The target is an arsenate reductase from Cytophagales: MVWYKKIFMEKHSKEIKLITHHKKSFDKKAMGYAKLTPNAVQEVNLDETKLTPRMIKEIVDELGIEINDIVDRDSDLFKNEYEGVDLSKDDWLKVLSEKSELLKTPIVLSNNESFIVDTPSRLLEFREKYFKTETK

The starting design is a 66-residue minibinder: DPEIERVLKELEKNGKKLKKKELKKIVYKAIEDFFDHGANDMSPEEYERNKKDMRLLLEIVRKANQ

Co-folded model of the target and the binder:
């Protein structure tokens, strides 16, 4: 069944999905940067929404990365419980679904480009490349 | 907007001495400082004015890089 893929992963031509942890200071700021674009911004706040393993797999596929690349190895949770642990792809999907703190965020999903936001400038460069500001 | 027009004229004057990449860095830094420091205590009206100004500065950067 693909109803969740059709609803969750569907992107309108001018829409951005921003996946965040609002408990992270940078992720709160990322929404402000995203709203500088002329696009509608749909926020997926992981503090309020749980992703299934299948949804995480689709995000990883959309980003074009490996499962290990979406793991936040700098998080306290990773360092305390997962340092030196070698998990299969399927086990990582299950762990990431249960413990979303381990996901690197923010994540941008859009029809133009999808990426993990590592710096504030990445969002500004994305805007510059694909969108124009309407000025009066 | 007289404030933005004044900033544009000053940037154009200094832009003859600045590379386009340096202008981009200056504007991006100002926006980062806004979100790091300026946005937290701001009324909704002030926030919207600053958002408009930041969008205009980003347009200046985009035009300079054409």
């Amino acid at each position: 069944m693909v109803w969740y893929k059709k609803i969750f992963m569907e992107k309108h031509s001018k829409e951005i999905k921003l996946i965040t942890h609002h408990k992270k200071s940078f992720d709160k700021k990322a929404m402000g940067y995203a709203k500088l674009t002329p696009n509608a911004v749909q926020e997926v706040n992981l503090d309020e929404t749980k992703l299934t393993p299948r949804m995480i797999k689709e995000i990883v596929d959309e980003l074009g990365i490996e499962i290990n690349d979406i793991v936040d190895r700098d998080s306290d949770l990773f360092k305390n419980e997962y340092e030196g642990v070698d998990l299969s792809k399927d086990d990582w999907l299950k762990v990431l679904s249960e413990k979303s703190e381990l996901l690197k965020t923010p994540i941008v999903l859009s029809n133009n480009e999808s990426f993990i936001v590592d710096t504030p400038s990445r969002l500004l460069e994305f805007r510059e490349k694909y969108f124009k500001t309407e000025t009066k | 907007d007289p404030e933005i027009e004044r900033v544009l004229k000053e940037l154009e004057k200094n832009g003859k001495k600045l590379k386009k990449k340096e202008l981009k860095k200056i504007v991006y830094k100002a926006i980062e400082d806004f979100f790091d420091h300026g946005a937290n205590d701001m009324s909704p009206e002030e926030y919207e004015r600053n958002k408009k100004d930041m969008r205009l500065l980003l347009e200046i950067v985009r035009k300079a890089n054409q």

The site joins two stretches of the target. One presents Lys29, Gly32, Tyr33, Lys35 and Leu36 along a helix; the other runs from Pro120 through the helical Ser121, Leu124, Arg127 and Glu128 into a loop around Lys132. The binder meets them with its second and third helices. All structures and binding changes described here are computational predictions, not experimental observations. Each mutant is compared with the parent sequence, meaning the best design up to that point.

The first mutant has isoleucine in place of Leu58, a third-helix residue that rests against the target's Leu124 and Arg127. Relative to the parent sequence, the swap makes the predicted interaction weaker. The mutant has no reliably modelled pose, so its contacts are unknown. Because the two side chains are isomers, shape probably matters here as well as hydrophobicity. Leucine stays.

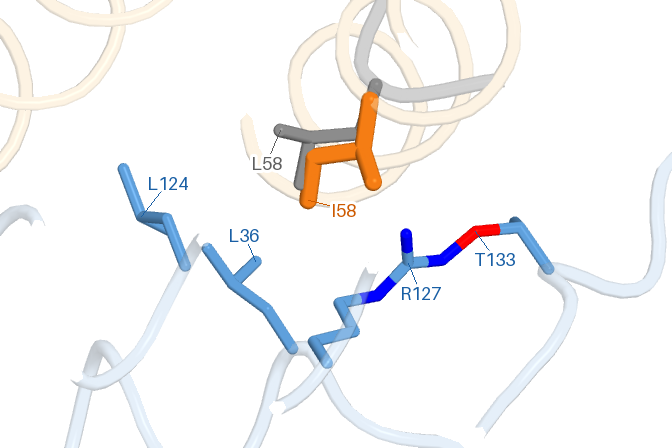
Isoleucine (orange) in place of Leu58 (gray), overlaid on the parent pose, with target Leu36, Leu124, Arg127 and Thr133 in blue. Throughout, dashed lines are the polar contacts of just the one model drawn; the text follows the consensus of the predictions, so the two can differ.

Two second-helix swaps follow: lysine in place of Glu32, which lies against the target's Pro120, and tyrosine in place of Gly38, which has no consistent target contact. Introducing the pair is predicted to lower binding, and it is set aside. The binder's placement becomes uncertain, and the effect of reversing a charge cannot be separated from that of adding a bulky ring.

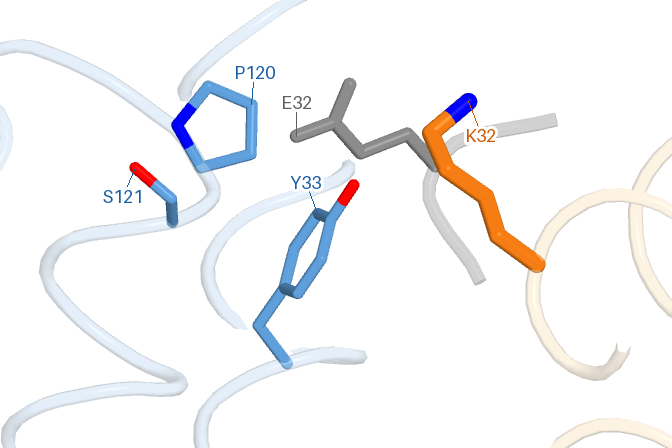
Lysine in place of Glu32, overlaid on the parent pose beside target Tyr33, Pro120 and Ser121.

Next comes phenylalanine in place of Tyr28. This second-helix tyrosine sits against the target's Ser121, Leu124 and Glu125, and hydrogen-bonds to Glu128 and the Leu124 backbone. The computed outcome is a loss of binding, with no dependable pose. Phenylalanine keeps the ring and lacks only the hydroxyl, which suggests that the hydrogen bonds help seat the helix. Tyrosine is retained.

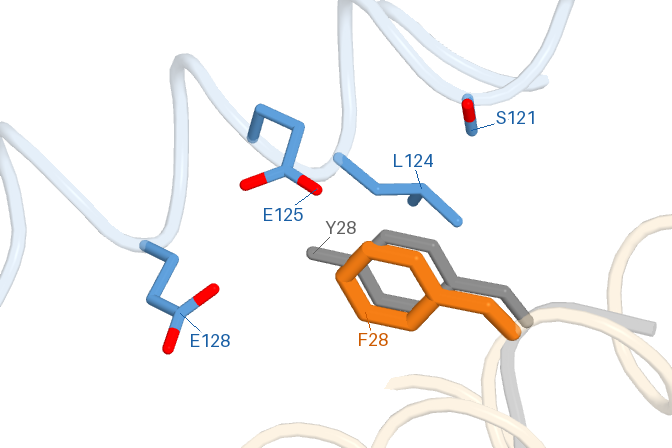
Phenylalanine in place of Tyr28, with target Ser121, Leu124, Glu125 and Glu128.

Another mutant combines valine in place of Ile31, which contacts the target's Tyr33 and Leu124 from the second helix, with glutamate in place of Arg62, which meets the target's Lys132 from the third. These swaps make the modelled interaction weaker, and neither is kept. The bound arrangement is unresolved. Valine may fill the nonpolar space less well, or the charge reversal may be responsible.

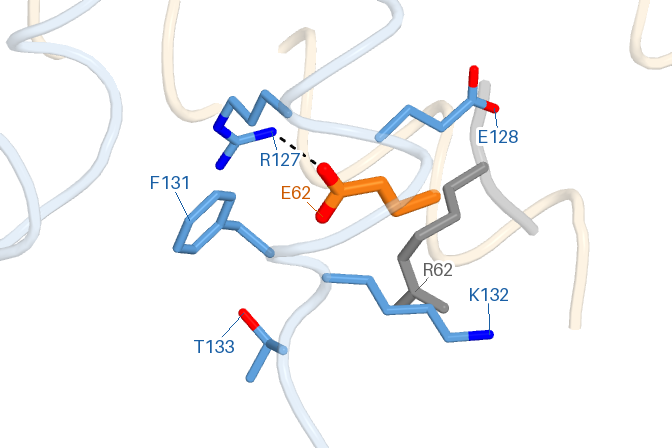
Glutamate in place of Arg62, near target Arg127, Glu128, Phe131 and Lys132.

Glutamine in place of Val61 alters a third-helix residue that only grazes the target's Glu128. Introducing it is expected to lower binding, so valine remains. No trustworthy pose emerges, and so marginal a contact does not explain the result.

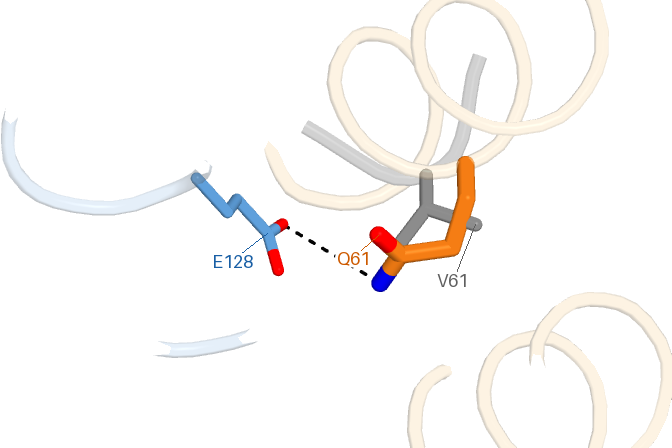
Glutamine in place of Val61, beside target Glu128.

Glutamate in place of Tyr28 is paired with lysine in place of Arg55. The tyrosine bonds to the target's Leu124 and Glu128, while the third-helix arginine lies along the target's Leu36 and hydrogen-bonds to the backbone of Lys35 and Leu36. The predicted outcome is a loss of binding, and the pair is dropped. The new contacts cannot be assigned. Glutamate might repel the target's Glu128, and lysine may reproduce arginine's backbone bonds poorly, but neither effect is isolated.

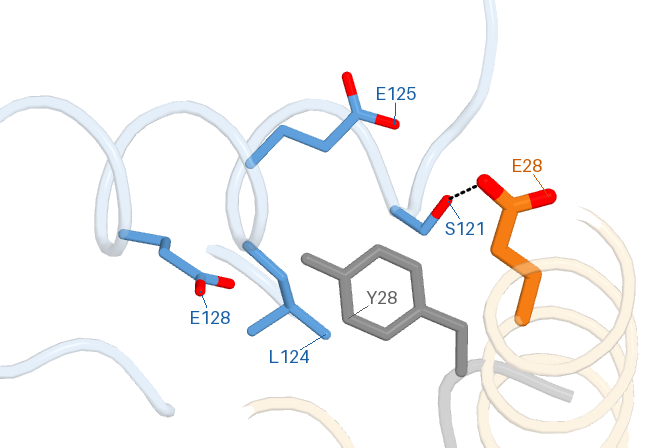
Glutamate in place of Tyr28, with target Ser121, Leu124, Glu125 and Glu128.

The next mutant carries phenylalanine in place of Asp36, the second-helix salt-bridge partner of the target's Lys29, and leucine in place of Glu59, which brushes the target's Thr133 from the third helix. The computed interaction is weaker than that of the parent sequence, which stands. The pose is uncertain. Removing the charge that pairs with Lys29 is a plausible cost, although the leucine could also contribute.

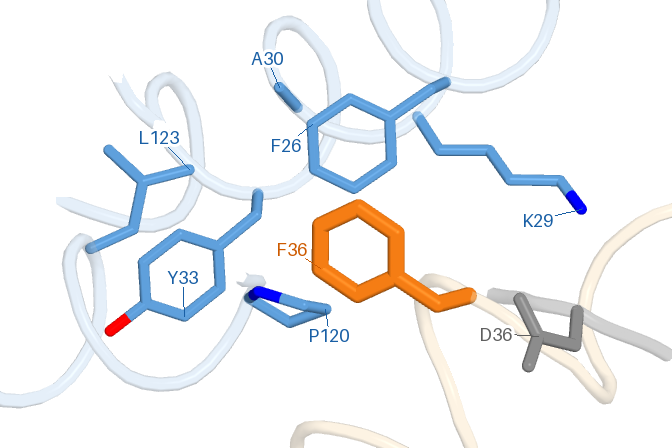
Phenylalanine in place of Asp36, among target residues including Phe26, Lys29, Tyr33 and Pro120.

Glutamine in place of Phe35 comes with histidine in place of Leu58. The second-helix phenylalanine covers the target's Gly32, Tyr33 and Leu36, and the leucine meets its Leu124 and Arg127. Introducing both swaps is predicted to lower binding, and they are discarded. The binder cannot be placed with confidence. Both make a hydrophobic contact residue more polar, which probably raises the cost of burying this face.

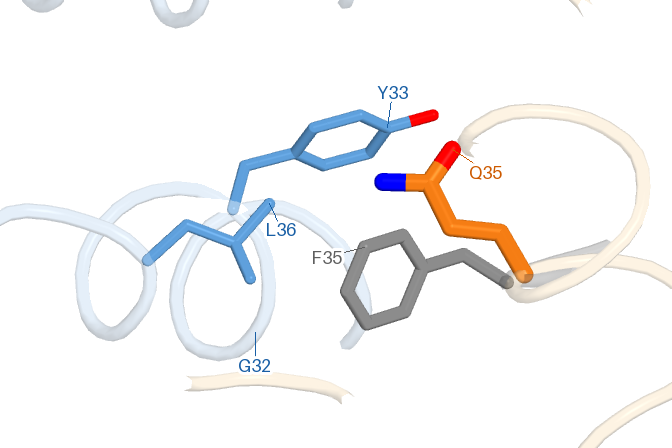
Glutamine in place of Phe35, overlaid on the parent pose against target Gly32, Tyr33 and Leu36.

Asparagine in place of Lys24 changes a second-helix residue that forms a salt bridge with the target's Glu128. The modelled outcome is a loss of binding, so lysine stays. There is no reliable pose to inspect, but a short, neutral amide would presumably lack both the reach and the charge to replace it.

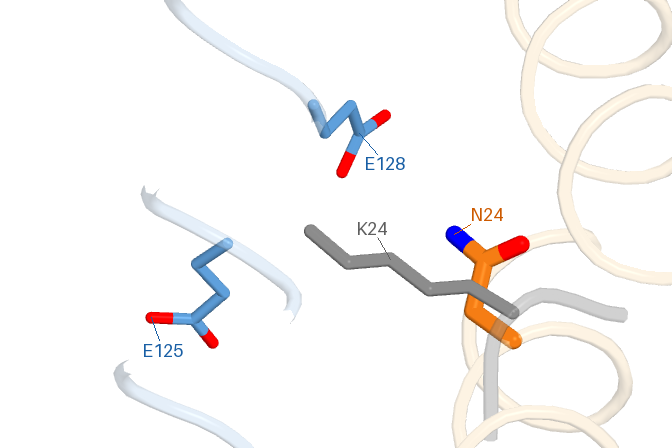
Asparagine in place of Lys24, overlaid on the parent pose near target Glu125 and Glu128.

Phenylalanine in place of Tyr28 returns, now with lysine in place of Glu59. The tyrosine hydrogen-bonds to the target's Leu124 and Glu128, whereas the glutamate only skims its Thr133. Relative to the parent sequence, the pair makes the predicted interaction weaker and is not adopted. The geometry is again doubtful. The missing hydroxyl could suffice as an explanation, since the phenylalanine swap is also unfavorable alone.

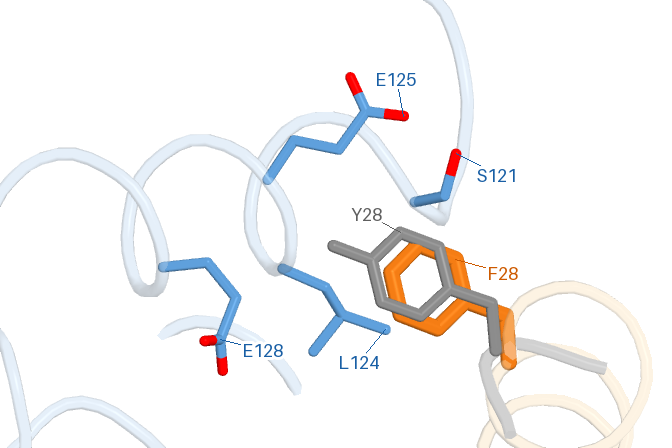
Phenylalanine in place of Tyr28 in the double mutant, with target Ser121, Leu124, Glu125 and Glu128.

The same positions then receive methionine in place of Tyr28, at the target's Leu124 and Glu128, and aspartate in place of Glu59, near its Thr133. Introducing them is expected to lower binding, leaving the parent sequence unchanged. No well-defined complex results. Methionine offers neither ring nor hydroxyl, consistent with a preference for tyrosine, though the shorter acid may play a part.

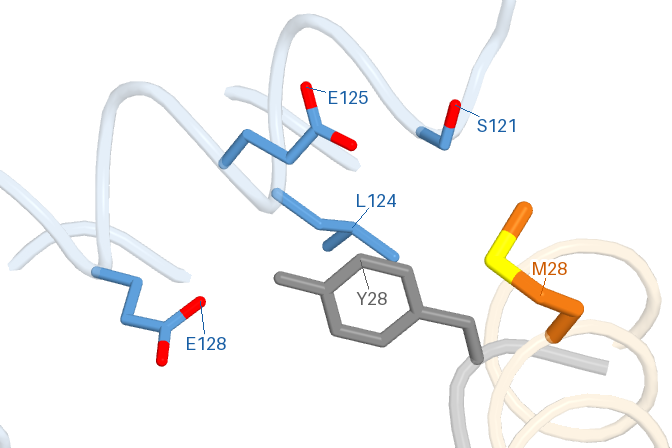
Methionine in place of Tyr28, overlaid on the parent pose with target Ser121, Leu124, Glu125 and Glu128.

Serine in place of Asp1 removes a negative charge from the binder's amino-terminal loop, where the aspartate makes no persistent target contact. The computed outcome is a large gain in binding. Serine has no persistent contact either, so the interface contacts do not account for the change; an indirect effect on the binder's structure is possible but unproven. Ser1 enters the parent sequence.

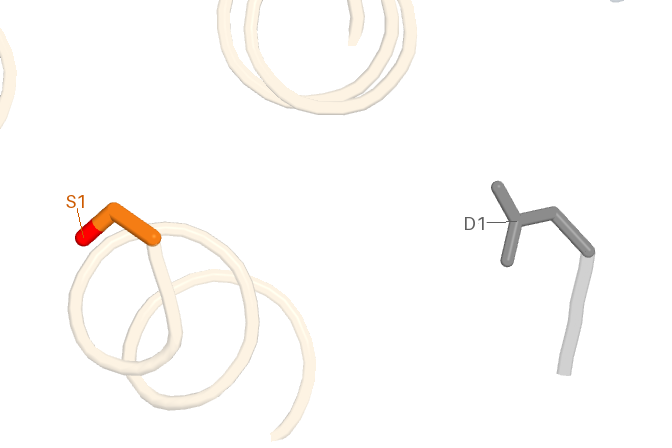
Serine in place of Asp1, with the earlier binder overlaid on the new pose and no target residue near enough to draw.

Tyrosine in place of Phe35 adds a hydroxyl to the ring that covers the target's Gly32, Tyr33 and Leu36. Relative to the new parent sequence, the swap makes the predicted interaction much weaker. Tyrosine still meets Gly32 and Tyr33 and gains a hydrogen bond to the Gly32 backbone, but it no longer rests on Leu36. Accommodating the hydroxyl may shift the ring away from a nonpolar contact worth more than the new bond. Phenylalanine is kept.

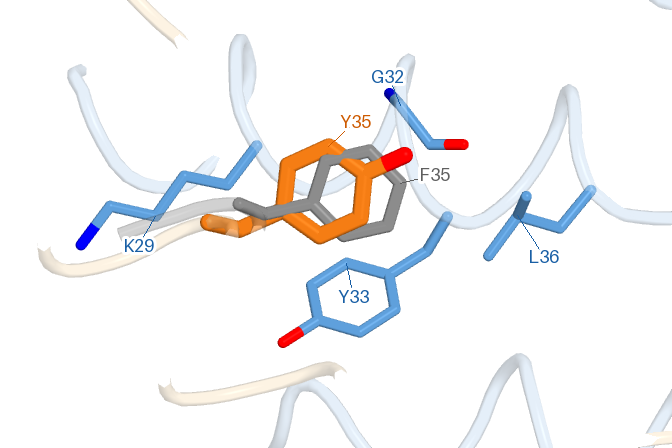
Tyrosine in place of Phe35, with target Lys29, Gly32, Tyr33 and Leu36.

Lysine in place of Glu32, which contacts the target's Pro120, is now combined with isoleucine in place of Lys51, a third-helix residue that scarcely reaches the target's Lys35 and Leu36. Introducing the pair is predicted to raise binding greatly. The binder's Lys32 lies against the target's Ser121, and Ile51 settles onto its Lys35 and Leu36. Elsewhere, binder Glu48 gains a salt bridge with target Lys35, and binder Ile31 exchanges target Leu124 for Leu36. Binder Tyr28 loses contact with target Glu125, and a salt bridge from binder Lys20 to target Glu128 disappears.

Isoleucine plausibly helps by covering nonpolar surface and removing a positive charge beside the target's Lys35. Neither swap is tested alone, however, and the earlier mutant with Lys32 had a different companion swap and parent, so the credit belongs to the pair. Both join Ser1 in the parent sequence.

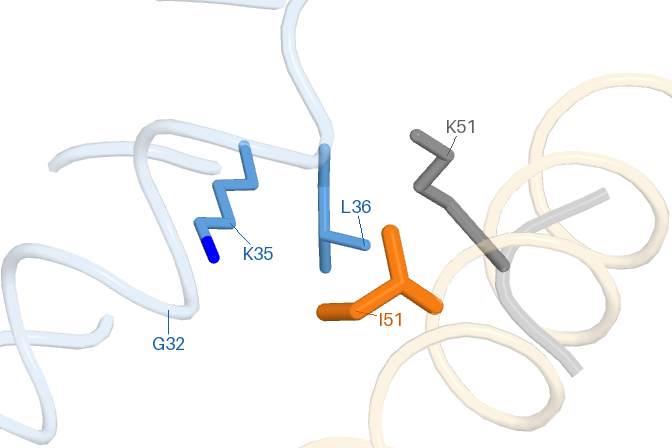
Isoleucine in place of Lys51, with target Gly32, Lys35 and Leu36.

Aspartate in place of Asn40 adds a charge at a binder loop position with no regular target contact. The modelled outcome is no real change in binding. Aspartate likewise forms no lasting contact, which probably explains the tolerance. The swap is not carried forward.

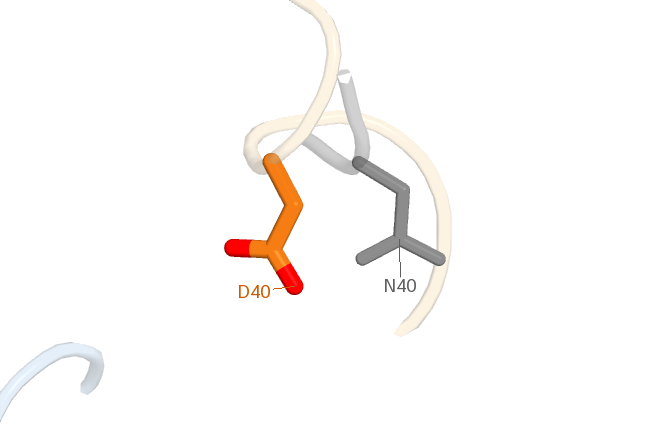
Aspartate in place of Asn40, with no target residue near enough to draw.

Threonine in place of Tyr47 shrinks a third-helix side chain that lightly touches the target's Gly32 and Lys35. Relative to the parent sequence, it makes the computed interaction weaker. Threonine has no stable hold on the target, and the binder's Phe35 loses contact with the target's Leu36. The tyrosine may therefore support neighboring packing, and it is retained.

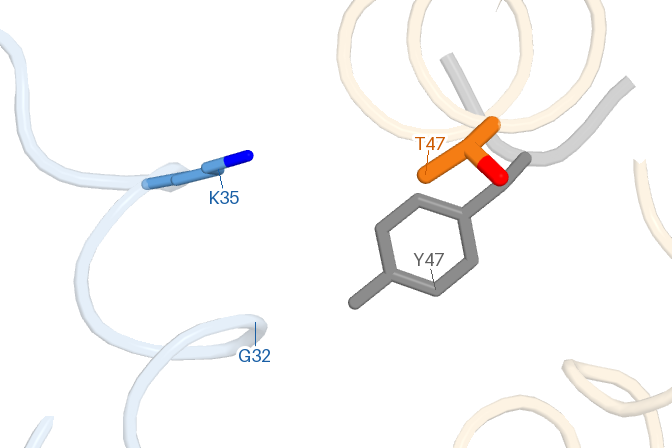
Threonine in place of Tyr47, near target Gly32 and Lys35.

Leucine in place of Arg62 changes a residue that, in the current parent sequence, only skirts the target loop at Phe131, Lys132, Glu134 and Thr135. Introducing it is expected to lower binding. Leucine does lie against Lys132, but a long, positively charged side chain may better suit this largely polar edge. That reading also fits the earlier mutant with glutamate here. Arginine stays.

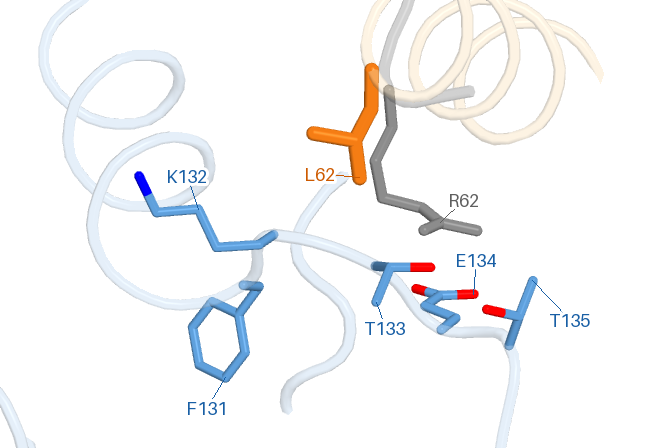
Leucine in place of Arg62, beside target Phe131 through Thr135.

Tryptophan in place of Leu58 enlarges a side chain now nestled among the target's Leu36, Leu124 and Arg127. The predicted outcome is a large loss of binding, and the swap is rejected. Tryptophan contacts Leu124 and Glu128 but gives up Leu36 and Arg127. Its ring seems too bulky to bridge the two target helices as leucine does; together with the isoleucine result, this suggests a close requirement for shape.

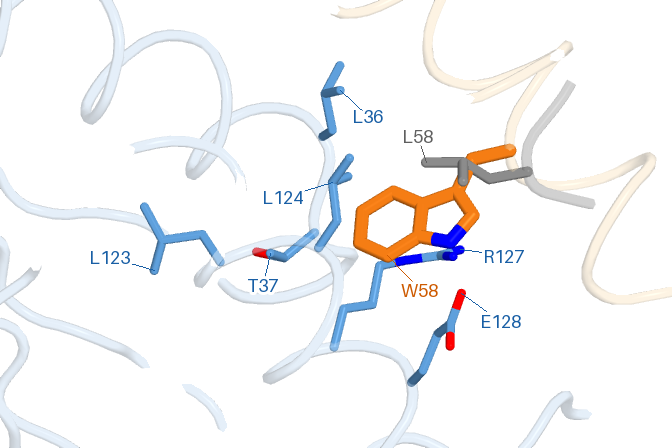
Tryptophan in place of Leu58, among target residues including Leu36, Leu124, Arg127 and Glu128.

The best design overall carries serine in place of Asp1, lysine in place of Glu32 and isoleucine in place of Lys51. It has a confidently modelled interface and is predicted to bind far better than the starting design: SPEIERVLKELEKNGKKLKKKELKKIVYKAIKDFFDHGANDMSPEEYERNIKDMRLLLEIVRKANQ

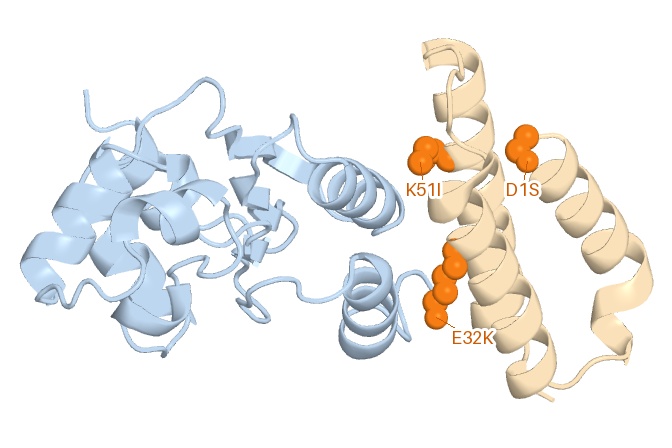
The whole final complex, with the target pale blue, the binder pale orange and the side chains that differ from the start as orange spheres.

Against this target, the predictions favor a closely fitted hydrophobic center. The binder's Ile31, Phe35, Ile51, Met54 and Leu58 gather around the target's Leu36, with Ile31 and Phe35 also meeting its Tyr33 and Leu58 reaching across to its Leu124 and Arg127. At binder position 28 they favor tyrosine, whose ring lies on the target's Leu124 while its hydroxyl bonds to Glu128. The binder's Arg55 adds a hydrogen bond to the target backbone at Lys35.

Around that center, the favored design has complementary charges: binder Lys24, Asp36, Glu48 and Glu59 pair with target Glu128, Lys29, Lys35 and Arg127, respectively. The predictions also favor keeping the binder's Tyr47 and Arg62 at the margins, taking Lys32 together with Ile51, and using Ser1, whose benefit the contacts leave unexplained. They argue against removing the hydroxyl at binder position 28, adding polarity at 35, giving up the long cationic side chain at 24, putting glutamine at 61, or changing the branching or bulk of the leucine at 58.